A phenylalanine set in a loop rich in acidic residues marked the modelled binding site on the target, the translationally-controlled tumor protein homolog from Aspergillus. The binder was an antibody Fv, numbered here sequentially along each chain. Every structure and every verdict on binding below came from computation, not from experiment.

Target sequence: MIIYEDILTGDEIISDTFKLKEVDNVLFECDCRNITKKLNEDIQLDGANPSAEGGDEDAGGDADTVQVLDIVDNFRLQEYPKLEKDEYKKYIKSYMKKILKALEEKGAPKETIDEFKNNAQTGLKRILANYKNYDVFVGESFDGEAMQVLVDYREDGVTPYATFWKHGLKENKV

Starting design: VH: QVQLLESGAELARPGASVKLSCKASGYTRTFGYMQWVRQRPGQGLEWIGAIDAGKGTARYSQKFKGKATLTADTSSSTASMQLSSLASEDSAVYYCARQYAPIFYWGQGTSVTVSS VL: DIQMTQSPSSLSASLGGKVTITCKANQDIFGVLAWYQHKPGKGPRLLIYYASKLESGISSRFSGSGSGRDYSFSISNLEPEDAATYYCLQLYRRLRTFGGGTKLEIK

Co-folded model of the target and the binder:
């Protein structure tokens, strides 16, 4: 199993247990699923009596549950305020410089560095064309200068998908 | 709501070390960045660092590299900070805080007094 | 790294009045900033997050605004319990930075 970590923070972002599709030689996409969790699932140990006796007037079964993306739950991603489009352009310029520096410091192959340099603007153009539709998540360290994971819905309106910068991820084989 | 149980006040001599602990209690998400902050008398809040309890990896402000060492024990839900080579400037109240999304949930603070 | 310049360092105000505190960052932080109240013997208390969003259970007498590098925090209808030190905290970068604090006294 390969866990992909943010090259800047070391946060776990995604793994190869999700079907990653390479896009424009610079992005990954994967389909996601919304899953339903009880609010105290990590602490369900204390939910000794989940059903009230005799009372089930309860449209509020939902009050004890939440919808969460499977990638958010699996990788402890955190919801992040979406930057305005012009702000995103400022962020991404700095981010791309940080990615290049990290690739060079880690001794990445020249082909990998060139792949990022040659395709980064194409990936950015794709993101900006769809920017209004994204929700934003970040890794567990909550660092807005690192990868901002972008989530939208497929054209069917029901399948969520996430977009990642390929070169902002490093592999950790486990 | 999350409650953080911090270790008690410490009195130490210059040059000694102390270890402060912070135990999470109550029901919470398992996500695990524990933040550490101090306040010296008459001074503002200073961010010391944070530890990822799941991985055991820590990061520090530049000022506290070599002064503070952060560790975590997930089996007891306890994060710890060791302060080494104590000097009078290290006399302060030290807080732990649990990060949950953009929000920090703070402990009440642990006083450390360094006197000769 | 990110420097947060908070002003003023202290102020006094009368019950029922209004005060405004500012923080300025040395780079854009895109509204990813919180405001905290801190009283001796207690942990800091979150009032405002993401520059302008009121935390659950916090009085609407507290408000925040700003964007880019410049942020403001206000308390209206001052009450005796508002006497505290107030801090901004930038949360845009994982190396967090507090403002210098503002000590508020109520006359």
């Amino acid at each position: 199993m390969i866990i992909y970590e943010d090259i800047l923070t070391g946060d776990e972002i995604i793994s190869d247990t999700f079907k990653l599709k390479e896009v424009d030689n610079v992005l990954f996409e994967c389909d996601c699923r919304n899953i339903t969790k009880k609010l105290n699932e990590d602490i369900q140990l204390d939910g000794a009596n989940p059903s009230a006796e005799g009372g089930d007037e309860d449209a509020g079964g939902d009050a004890d549950t939440v919808q969460v993306l499977d990638i958010v739950d699996n990788f402890r991603l955190q919801e992040y305020p979406k930057l305005e489009k012009d702000e995103y352009k400022k962020y991404i310029k700095s981010y791309m410089k940080k990615i290049l520096k990290a690739l060079e410091e880690k001794g990445a192959p020249k082909e990998t560095i060139d792949e990022f340099k040659n395709n980064a603007q194409t990936g950015l153009k794709r993101i900006l064309a769809n920017y209004k539709n994204y929700d934003v998540f970040v890794g567990e360290s909550f660092d807005g200068e690192a990868m901002q994971v972008l989530v939208d819905y497929r054209e069917d309106g029901v399948t969520p998908y996430a977009t990642f910068w390929k070169h902002g991820l490093k592999e950790n084989k486990v | 709501q999350v409650q953080l149980l911090e270790s008690g006040a410490e009195l130490a001599r210059p040059g000694a070390s102390v270890k402060l602990s912070c135990k999470a209690s109550g029901y919470t998400r398992t996500f695990g960045y524990m933040q550490w902050v101090r306040q010296r008398p008459g001074q503002g809040l200073e961010w010391i660092g944070a530890i990822d309890a799941g991985k055991g990896t820590a990061r520090y402000s530049q000022k506290f590299k070599g002064k503070a060492t952060l560790t975590a024990d997930t089996s007891s839900s306890t994060a710890s900070m060791q302060l080494s080579s104590l000097a009078s400037e290290d006399s302060a109240v030290y807080y732990c805080a649990r990060q949950y999304a953009p929000i920090f949930y703070w402990g009440q603070g642990t006083s450390v007094t360094v006197s000769s | 790294d990110i420097q947060m310049t908070q002003s003023p360092s202290s102020l006094s105000a009368s019950l029922g009045g209004k005060v405004t505190i500012t923080c300025k960052a040395n780079q854009d932080i895109f509204g990813v900033l919180a405001w905290y109240q801190h009283k001796p013997g207690k942990g800091p208390r979150l009032l405002i997050y993401y520059a302008s969003k009121l935390e659950s259970g916090i009085s609407s007498r507290f408000s925040g605004s700003g964007s880019g590098r410049d942020y403001s925090f206000s308390i209206s209808n001052l009450e005796p319990e508002d006497a505290a030190t107030y801090y901004c905290l930038q949360l845009y970068r994982r190396l967090r930075t507090f403002g210098g604090g503002t000590k508020l006294e109520i006359k």

The first variant, heavy-chain R59K, was predicted to be tolerated, with no real change from the starting baseline. The CDR-H2 arginine had only grazed target S141, and the lysine found no stable partner. A hydrogen bond from heavy-chain Y33 to target D11 also disappeared, and the starting design remained the baseline.

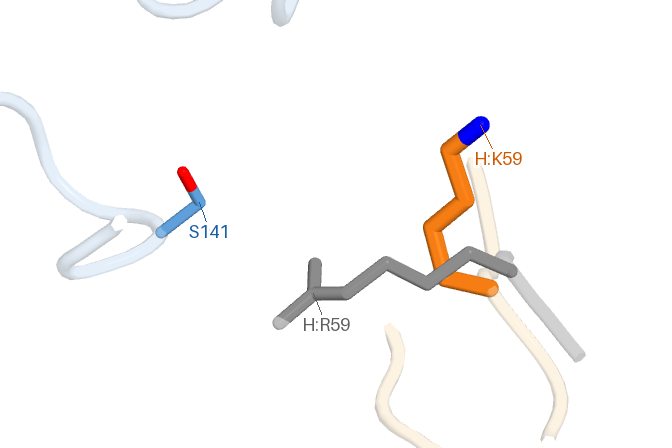
Heavy-chain R59K beside target S141, with the old side chain in gray, the new one in orange and target residues in blue. Dashes in these pictures mark polar contacts in a single prediction; the text follows the consensus of the predictions, so the two can differ.

Heavy-chain D52N was predicted to bind better and became the baseline. The CDR-H2 aspartate had held its negative charge close to target E140, whereas asparagine, similar in size but neutral, formed a hydrogen bond with it. Turning a repulsion into a polar contact probably explained the gain, which came despite the loss of the bond between heavy-chain Y33 and target D11.

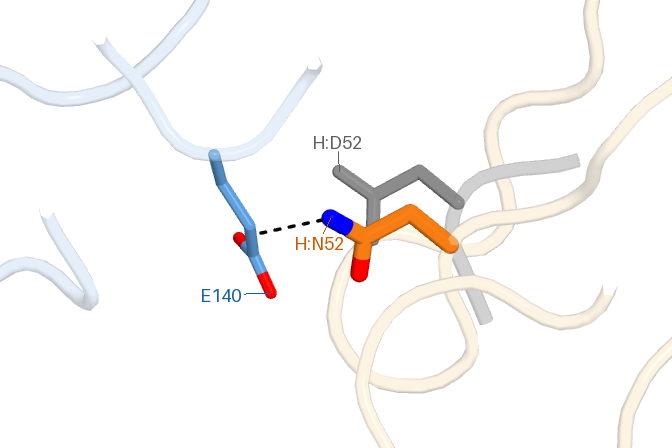
Heavy-chain D52N beside target E140.

Light-chain Y50R was predicted to be severely damaging and was discarded. The CDR-L2 tyrosine had rested against target P81 and F142 and hydrogen-bonded to the backbone of target E79. A flexible, charged side chain may have been a poor substitute for a ring on this nonpolar patch, but the complex could not be modelled reliably enough to tell.

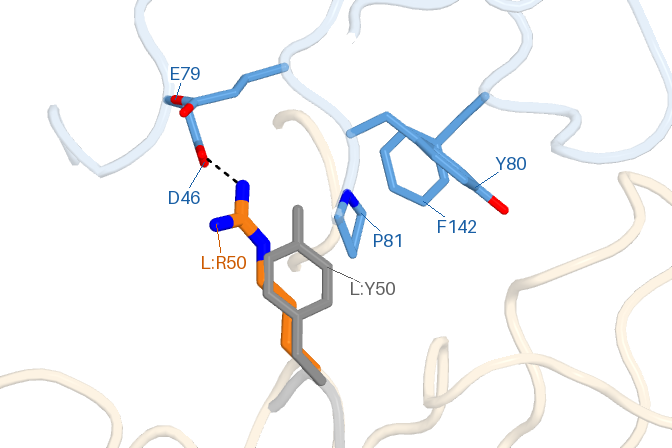
Light-chain Y50R with target D46, E79, Y80, P81 and F142.

Heavy-chain Y27R was level with the baseline by the score and was not kept. In CDR-H1, the tyrosine's packing against target D42 and I43 gave way to glancing contact with target N40, E41 and D42. The arginine made no salt bridge despite the nearby acids.

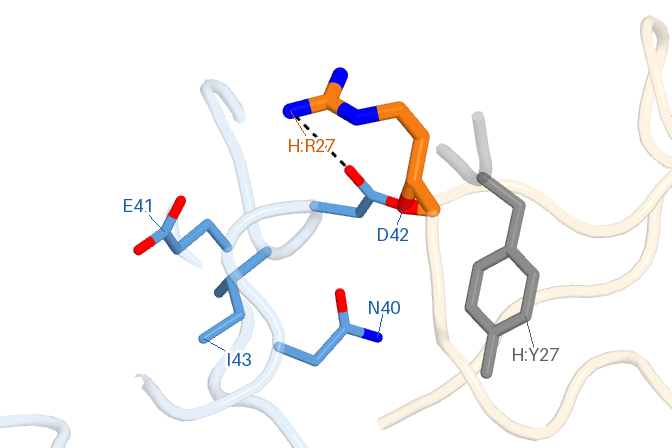
Heavy-chain Y27R with target N40, E41, D42 and I43.

Light-chain Y50H was predicted to bind worse, so the tyrosine stayed. Histidine still lay against target P81, but the contacts with target F142 and the E79 backbone were lost and the pose shifted. New packing of heavy-chain A101 against target Q78 and F142 did not compensate. Together with the arginine result, this suggested that the position suited tyrosine's larger, less polar ring.

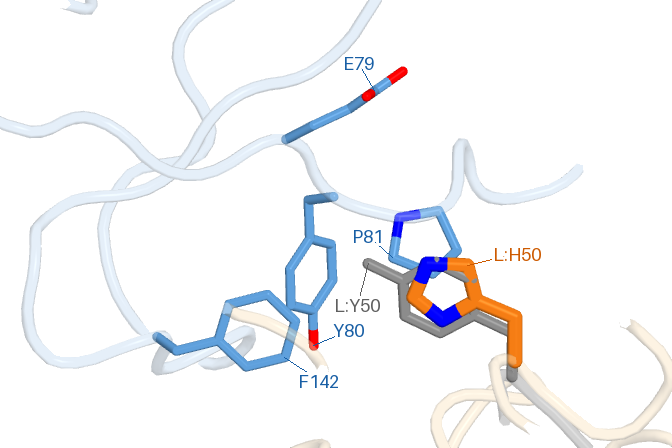
Light-chain Y50H with target E79, Y80, P81 and F142.

Light-chain R96M was far inferior by the score and was rejected. The CDR-L3 arginine had hydrogen-bonded to the backbone of target S141 and F142, which a methionine side chain cannot do in the same way. Losing those bonds was a plausible cause, although the variant gave no trustworthy binding geometry to inspect.

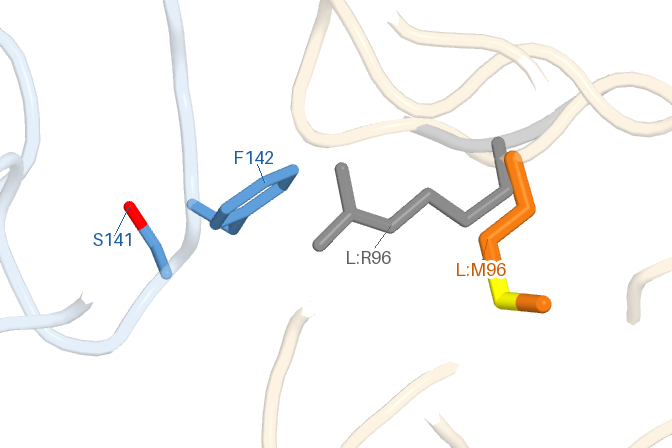
Light-chain R96M with target S141 and F142.

Light-chain R94S was predicted to be advantageous and joined heavy-chain D52N in the baseline. This CDR-L3 arginine had lain across target T9, S141 and D143, forming a salt bridge with the last. Serine sat against target D143 and hydrogen-bonded to it through both backbone and side chain. These short-range bonds apparently suited the loop better than a charge pair on a long, flexible arm.

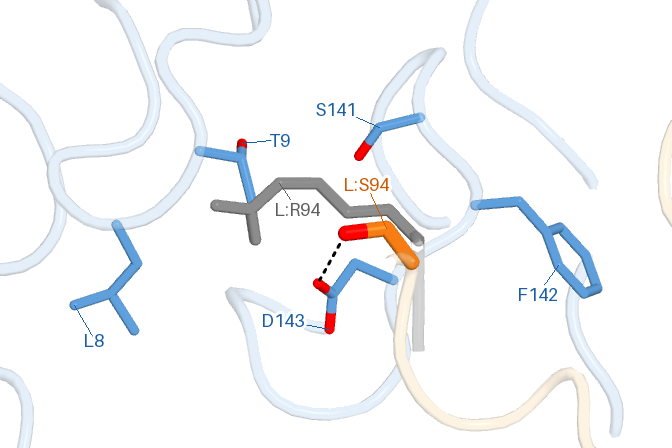
Light-chain R94S with target L8, T9, S141, F142 and D143.

Heavy-chain A101L was predicted to bind about as well as the baseline, which stood. Both residues contacted target F142 from CDR-H3, and the extra bulk of leucine found no additional partner.

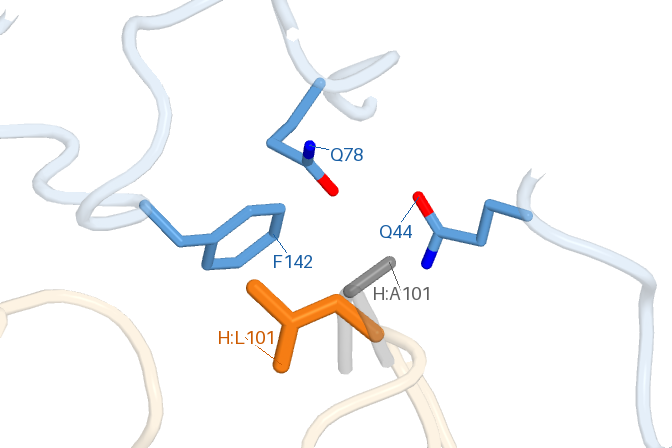
Heavy-chain A101L with target Q44, Q78 and F142.

Light-chain R93S was superior by the score and was carried forward. In CDR-L3, packing and a salt bridge with target E145 were exchanged for a hydrogen bond to the same residue. Heavy-chain R59 also lost a salt bridge to target D11 and a hydrogen bond to target S141, both present in the preceding baseline. The contacts alone did not explain the gain, though serine may have cost less to hold in place.

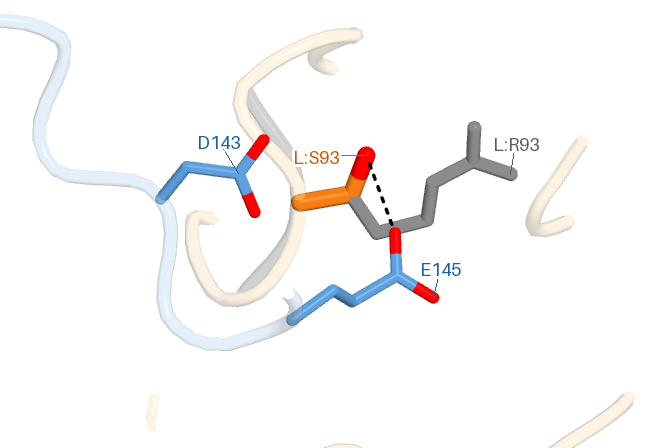
Light-chain R93S with target D143 and E145.

Light-chain R96P was predicted to bind far worse and was dropped. Proline made no lasting target contact, forfeiting the bonds to the backbone of target S141 and F142, and light-chain S93 lost its bond to target E145. New heavy-chain contacts with target D42 and S141 did not make up the difference. Proline may also have strained CDR-L3, but the feature it shared with methionine was the absence of arginine's hydrogen-bond donors.

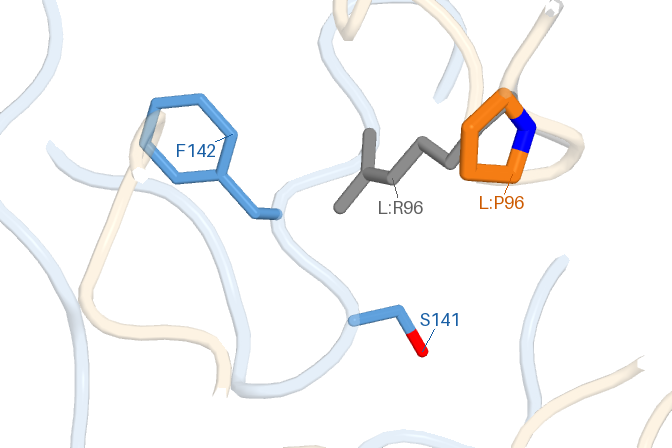
Light-chain R96P with target S141 and F142.

Heavy-chain G54R was predicted to be tolerated without benefit and was not adopted. The CDR-H2 glycine had made no consistent contact, while arginine formed salt bridges with target E12 and E140. It also pressed against the like-charged target R76, and light-chain Q27 lost its bond to target E145, so gains and costs may have cancelled.

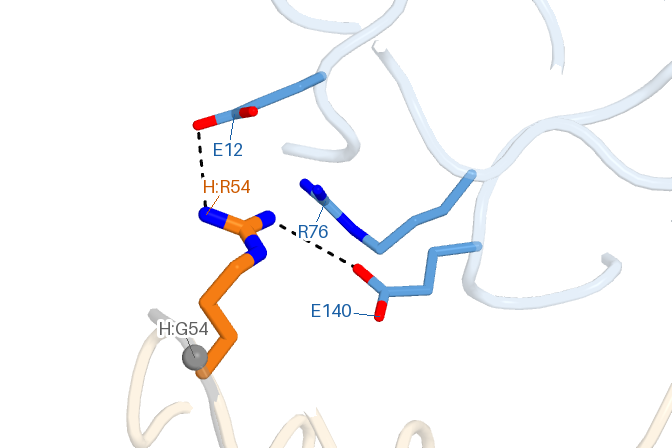
Heavy-chain G54R with target E12, R76 and E140.

Heavy-chain A101G left predicted binding essentially unchanged, and the baseline kept its alanine. Both residues hydrogen-bonded to target Q78 through the main chain. As with leucine, side-chain size seemed to matter little here.

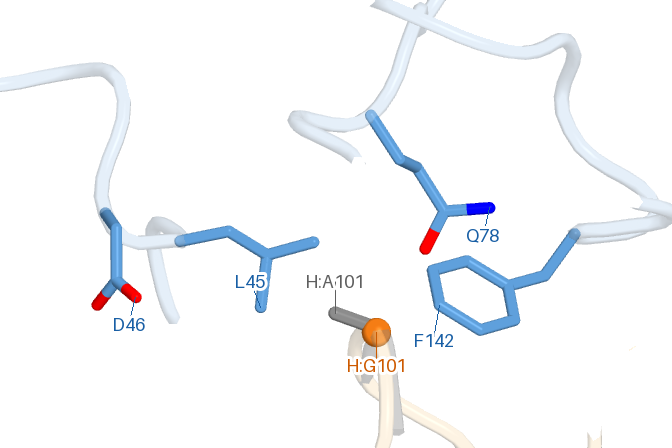
Heavy-chain A101G with target L45, D46, Q78 and F142.

By the score, light-chain V32I was equivalent to the baseline and did not replace it. The larger CDR-L1 side chain kept valine's contact with target Y80 and also reached target P81. Elsewhere, heavy-chain R29 gained bonds to target D73 but approached the positive charge of target K37.

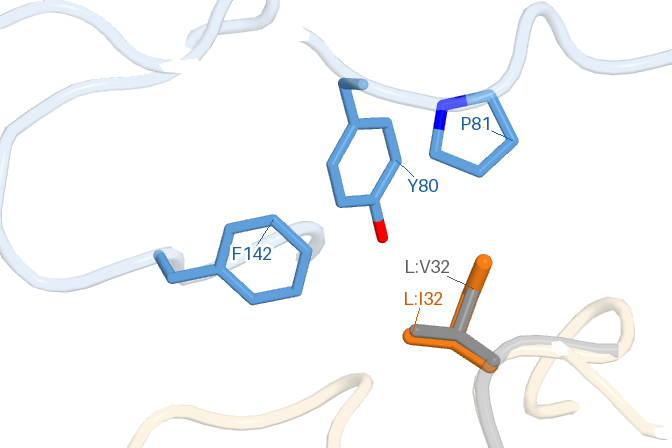
Light-chain V32I with target Y80, P81 and F142.

Light-chain E55F was predicted to be neutral and was set aside. Neither residue engaged the target steadily from this CDR-L2 position, which probably explained why so large a chemical change mattered so little. A new contact between heavy-chain Y100 and target L45 brought no evident benefit.

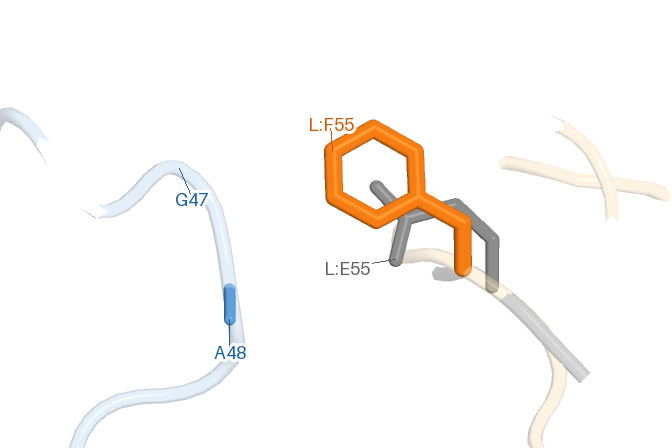
Light-chain E55F with target G47 and A48.

Heavy-chain P102A was predicted to bind much like the baseline, which was retained. Alanine preserved the CDR-H3 proline's packing against target F142, suggesting that this contact did not require the ring.

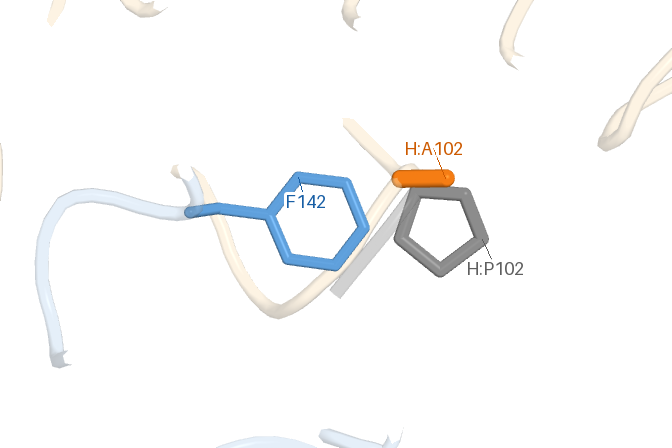
Heavy-chain P102A beside target F142.

The best design overall carried heavy-chain D52N with light-chain R93S and R94S. It was predicted to bind far better than the starting design, and its interface was modelled with confidence.

Final design: VH: QVQLLESGAELARPGASVKLSCKASGYTRTFGYMQWVRQRPGQGLEWIGAINAGKGTARYSQKFKGKATLTADTSSSTASMQLSSLASEDSAVYYCARQYAPIFYWGQGTSVTVSS VL: DIQMTQSPSSLSASLGGKVTITCKANQDIFGVLAWYQHKPGKGPRLLIYYASKLESGISSRFSGSGSGRDYSFSISNLEPEDAATYYCLQLYSSLRTFGGGTKLEIK

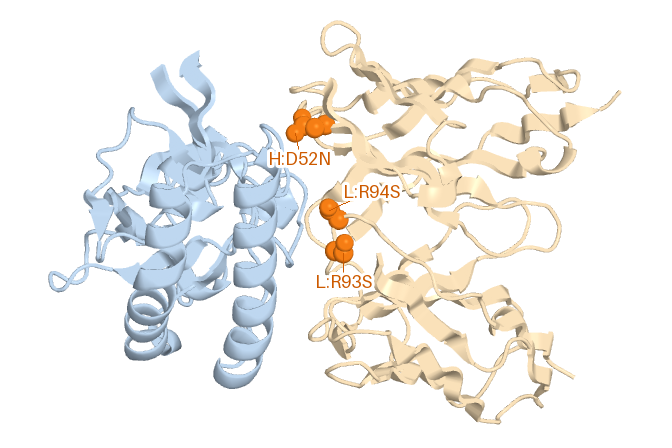
The whole final complex, with the target in pale blue, the binder in pale orange and the side chains that differ from the start as orange spheres.

Taken together, the predictions favored a binder that gripped the target loop from E140 to E145, especially around F142. Light-chain position 96 called for arginine to bond to that loop's backbone, and light-chain position 50 for tyrosine to cover target P81 and F142. Every replacement tried at either position weakened predicted binding. Supporting contacts, never tested by an edit, included light-chain Y92 with target G144, light-chain F30 with target L83, E87, K90 and Y91, and salt bridges from light-chain D28 to target K90 and from heavy-chain K55 to target E5.

Opposite the loop's acids, the predictions favored compact, neutral hydrogen-bonding side chains: heavy-chain N52 for target E140, light-chain S94 for target D143 and light-chain S93 for target E145. They argued against placing a negative charge beside target E140, and against assuming that an acidic surface is best met with arginine. Extra salt bridges from heavy-chain position 54, and extra bulk at heavy-chain position 101 or light-chain position 32, brought no predicted advantage.